# Tuning a minibinder against a fructose-specific phosphotransferase IIB component

The target was a bacterial fructose-specific phosphotransferase enzyme IIB component: MNNIKLVRVDFLLIHGKVITKWRNIISATEIVIVDDKLSKDSFLAEIYVMAPPLGVDVHVMAEEDFIKASQEGYFDTNKINILVLFKSIGNIKHLMAKDIVFNAVQVGELGGGVNRRSVVNDISIDDQDLQDLKFIQSQGTAVYFQVTP

The starting design was a 92-residue minibinder: GIRRVQGVEIDKEAREPNPAVDAVIAEIQRLGGRGLSLTEFAREVLRLFQEHAPDEFLADVESGPDYVRFVFESGTTIVIYYLDTIDDDDLQ

The predicted pose of the binder on its target:
């Protein structure tokens, strides 16, 4: 999937400073958010589409829409630069269990909480996240933790 | 049905005064009493920030059963309360 230049987990999905920095590094022209709940909330989905950084188109996809786009070759043309965002590690694992393959996954901001351990500043995981990361790595996908460039 | 704005609650949190943001907030408060649809009102909120306070980025959006909360990077929070209404399309 040559159009996909970064796959990032970020609980906040789009927030201006972090997304602007990563967009600039990869020269992203599109942001694809993959989230079933968000895709079914037409109001929230429209908010994410309406509030883009300048020069970037934002698309909200259900998991099934992402799989269909992949099967149709949308991610393979090497003509555009796509930042793919997930709200949680579990969302990536669920998609990869349906034969989607990513070369690498960047784990960004994930907040603290009960039974969550800090890996680095602003990145905390629970036991389920750890199991999901082990699955992702078992598929040959590189996993790394990074908030900012 | 159509979601109609019933009220707006704005919290600036402890931040330095910003006249551009304060002007946007004042306009949002004025529009909140007009009974706009949730979609129309949210579009206006985003447009007003983009036009008059473009450095104030949206950090988060949260939706509840009767509210939507916009959180901006400065800490400004706008909570929009709404109710569903019945329209002609709902009566078919």

The target site combined a largely hydrophobic helix (F43, L44, E46, I47, Y48, M50, A51) with neighboring residues, including L12, H15, G16, K17 and P53. The binder met it mainly through helix 2, the following loop, and strands 2 and 3. All structures and binding outcomes were predictions from modeled interfaces, not measurements. Each round made substitutions in the template, the best binder so far.

## Strand 2 and the preceding loop

Round 1, A59→L/S63→T, brought a predicted loss. On binder strand 2, A59 had grazed target L12, I14 and H15, while S63 lay against target L44. The variant could not be placed reliably, so crowding by the larger side chains was only a possibility.

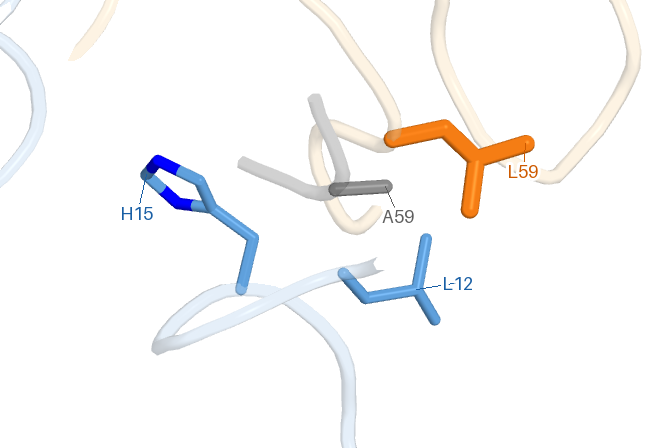
A59→L beside target L12 and H15, with the old side chain gray, the new one orange and target residues blue. In every panel, a dashed line is a polar contact in that particular model; the text counts only contacts that most of the models share.

In round 2, Q50→H/L58→M increased predicted affinity and became the template. On helix 2, H50 kept glutamine's hydrogen bond to the target M50 backbone, and also bonded to and packed against target A51. In the loop, L58 had only skimmed the surface, whereas flexible M58 settled onto target I47 and A51. Either substitution could have supplied the gain.

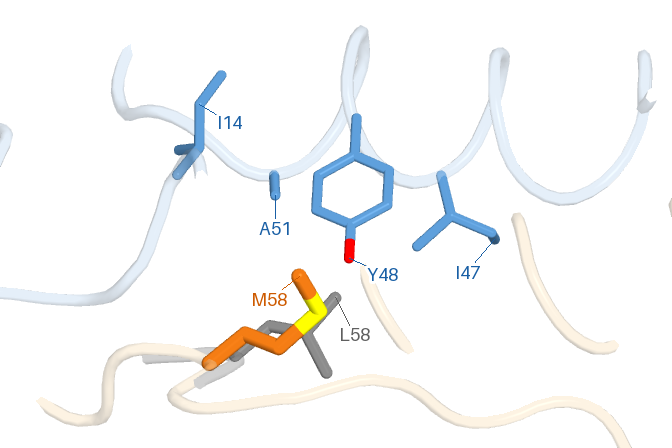
L58→M with target I14, I47, Y48 and A51.

Round 3, R43→V/A59→I, underperformed badly in silico and yielded no dependable pose. Binder R43 had formed a salt bridge with target E46 and rested on target M50. Valine lacked the charge and reach for that role, though branched isoleucine near target L12 and H15 may also have hurt.

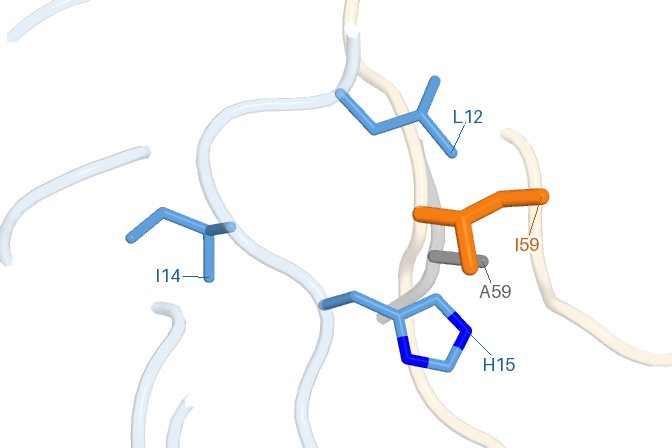
A59→I with target L12, I14 and H15.

With R3→V/A59→F in round 4, predicted affinity decreased sharply. F59 reached target L12, but V3 on strand 1 gave up arginine's faint contact with target F43. Binder F70 also left target I47, and S63 switched from target L44 to F43, suggesting that packing across the sheet had been disturbed.

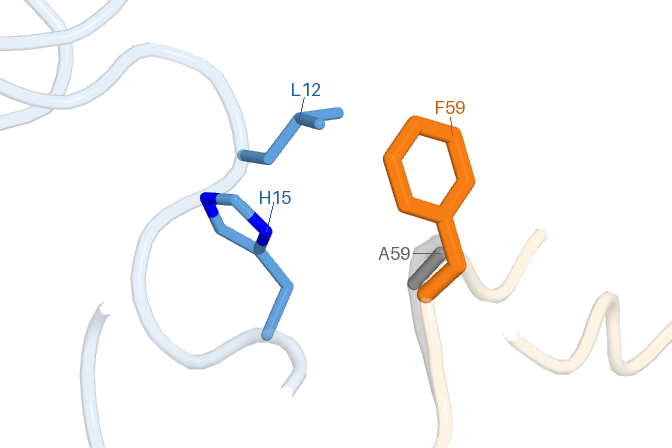
A59→F with target L12 and H15.

## Along helix 2

Round 5, H50→F/M58→A, produced a large predicted loss. F50 still touched target A51, but its ring could not make histidine's hydrogen bonds. Short A58 met target H15 instead of I47 and A51. The binder shifted, gaining a salt bridge from D60 to target K87 but breaking the one to target E46, and bringing its E73 near the like-charged target E109.

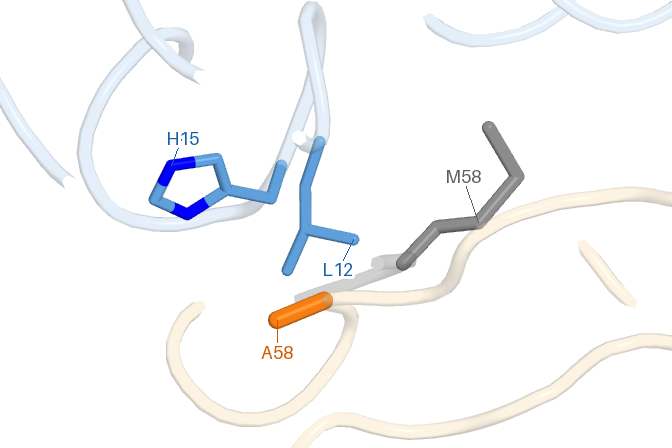
M58→A with target L12 and H15, the old binder overlaid on the new pose.

A42→E/H50→W, in round 6, was computed to be strongly unfavorable, and no trustworthy complex emerged. Binder A42 had sat against target F43, a plausibly poor place for a charge. Tryptophan may also have been too bulky to reproduce histidine's bonds to the target backbone.

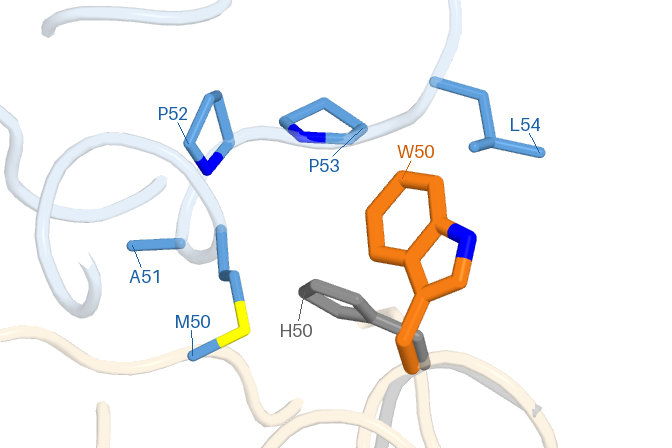
H50→W overlaid on the earlier pose, with target M50, A51, P52 and P53.

Round 7, L38→V/T39→I, lowered predicted affinity steeply. V38 stayed on target F43, and I39 packed against target F43, E46 and M50, where threonine had made little contact. Yet despite other added contacts, binder A42 lost target F43, and L46 and M58 lost target I47. New packing apparently displaced more useful packing.

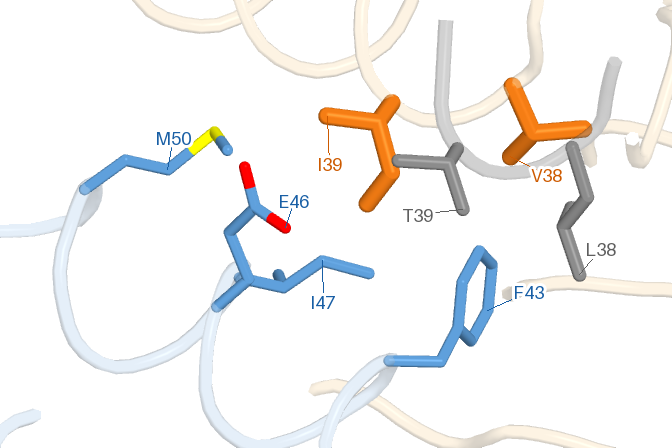
L38→V/T39→I with target F43, E46, I47 and M50.

## Facing the target's L12–G16 loop

Round 8, V45→I/A59→Y, gave a predicted gain and was carried forward. Y59 packed against target L12, which alanine had only brushed. Position 45 on helix 2 made no lasting target contact before or after, so tyrosine was the likelier contributor, although I45 could have acted within the binder.

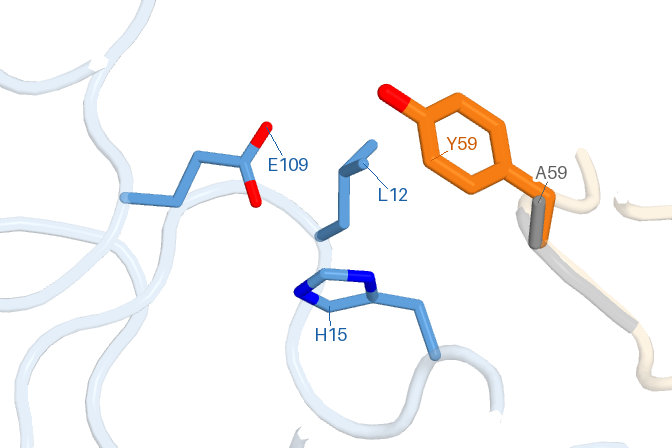
A59→Y with target L12, H15 and E109.

In round 9, Y59→F/F70→Y underperformed in silico. The pair removed a hydroxyl from strand 2 and added one to strand 3. Position 59 still met target L12 and position 70 still met target I47, so the contacts did not explain the decline.

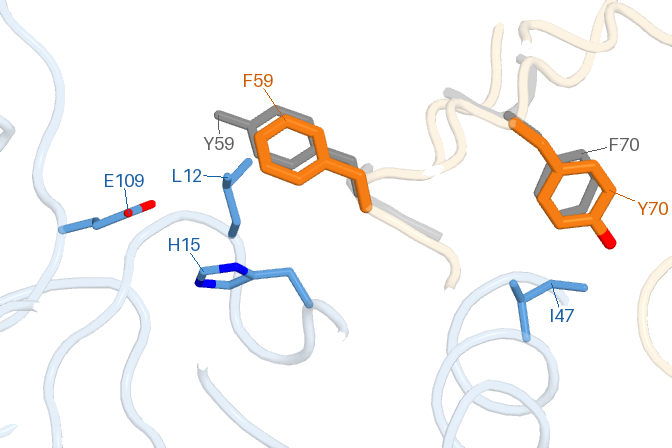
Y59→F/F70→Y with target L12, H15, I47 and E109.

Round 10 tried M58→L/Y59→A, with a large predicted loss. L58 retained the template's backbone hydrogen bond to target G16 but not methionine's packing on target I47, Y48 and A51. A59 scarcely reached target L12. Backbone pairing seemingly could not compensate for the missing side-chain contact.

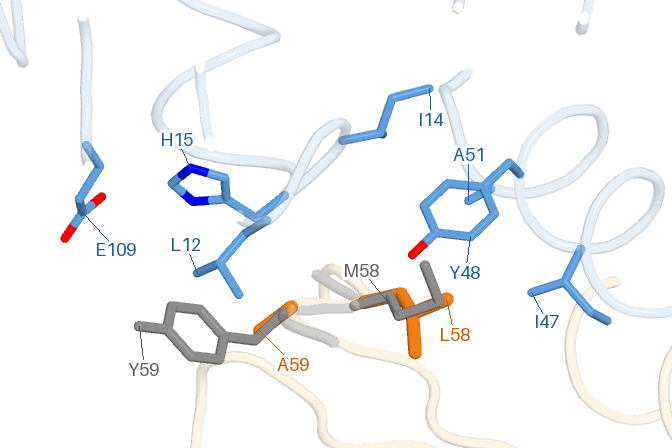
M58→L/Y59→A with target L12, H15, I47, Y48 and A51.

F57→L/Y81→N outperformed the template in silico in round 11 and replaced it. In the binder loop, L57 kept phenylalanine's contacts with target G16 and K17 and added P53, while Y59 gained target H15. Position 81 on strand 4 had no steady contact with the target either way. Leucine perhaps seated the loop better, but its effect was not isolated.

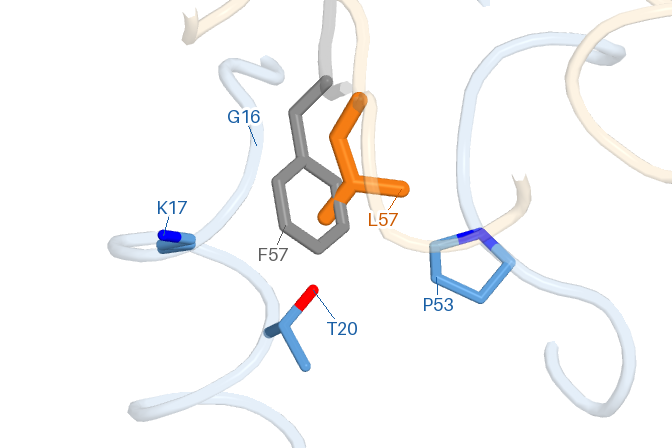
F57→L with target G16, K17, T20 and P53.

## Where helix, loop and sheet meet

Round 12, L46→V/Y59→F, was computed to be highly unfavorable. On helix 2, the shorter V46 kept target M50 but lost I47, while F59 lost target L12 and only grazed H15. The hydrogen bonds from H50 to target M50 and from M58 to target G16 also vanished, as did L57's contact with target P53, suggesting a wider loosening.

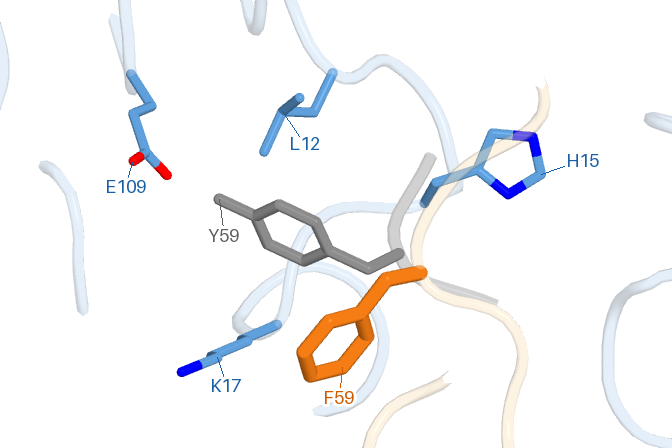
Y59→F with target L12, H15, K17 and E109.

Predicted affinity decreased greatly in round 13 with H50→D/E73→Q, and the binding arrangement became uncertain. H50 had bonded to the backbone of target M50 and A51, and loop residue E73 to that of target K17. Charged aspartate could not donate a hydrogen bond as histidine could, a possible cause alongside the charge removed at 73.

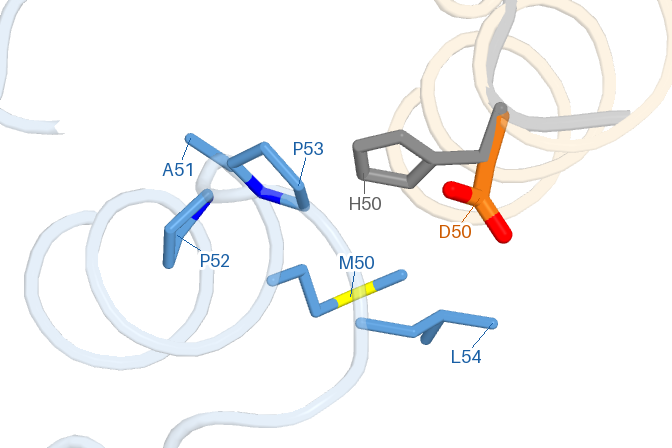
H50→D overlaid on the earlier pose, with target M50, A51, P52 and P53.

Round 14, M58→L/Y59→W, led to a predicted loss. W59 preserved packing on target L12 and H15, but L58 again kept the target G16 bond while surrendering I47, Y48 and A51. Binder H50 also lost its bond to target A51. The setback was milder than in round 10, consistent with a ring helping at 59, although the templates differed.

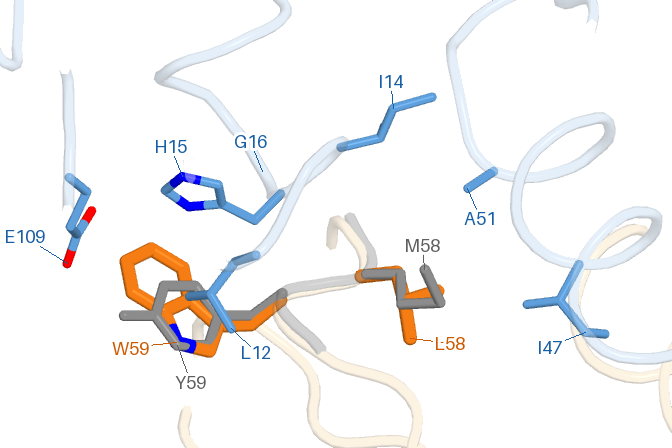
M58→L/Y59→W with target L12, H15, G16, I47 and A51.

In round 15, Y59→E/V68→M underperformed by a wide margin in silico. M68 on strand 3 maintained valine's contact with target F43, but E59 hardly engaged target L12 and H15. Hydrogen bonds from M58 to target G16 and from E73 to target K17 disappeared too, perhaps because the aromatic ring had helped align these segments.

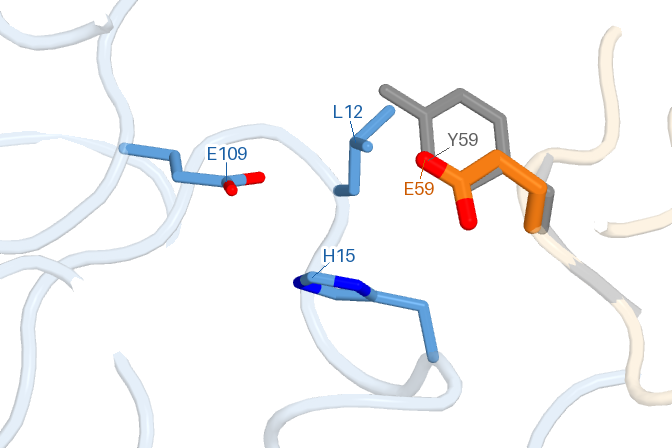
Y59→E with target L12, H15 and E109.

## The whole interface

The best design came from round 11 and carried V45→I/Q50→H/F57→L/L58→M/A59→Y/Y81→N. It far outperformed the start in silico, with a confidently modeled interface.

Its sequence was: GIRRVQGVEIDKEAREPNPAVDAVIAEIQRLGGRGLSLTEFAREILRLFHEHAPDELMYDVESGPDYVRFVFESGTTIVINYLDTIDDDDLQ

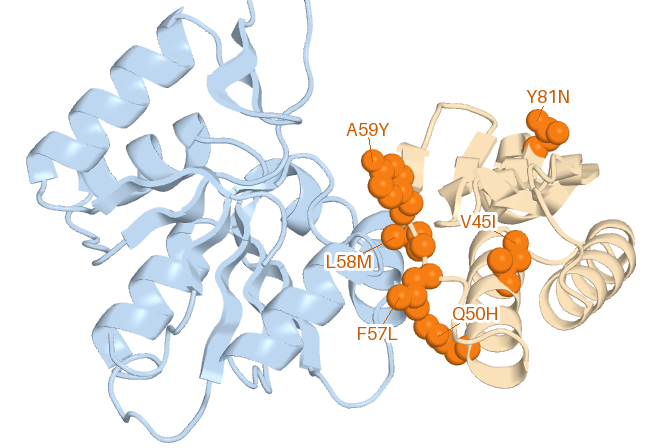
The final complex, with the target pale blue, the binder pale orange and side chains differing from the start as orange spheres.

The predictions favored hydrophobic coverage of the target helix: binder L38, A42 and V68 on target F43, and L46, M58, V61 and F70 on target I47. Around that core they favored polar partners, with R43 pairing with target E46, and H50 and E73 bonding to the target backbone. Toward the target's loops, they preferred leucine at 57 and tyrosine at 59.

Because substitutions came in pairs, each preference remained an inference. The predictions argued against shortening binder residues 43 and 46, replacing H50 or M58, placing acids at 42 or 59, and adding contacts at the expense of packing on target I47.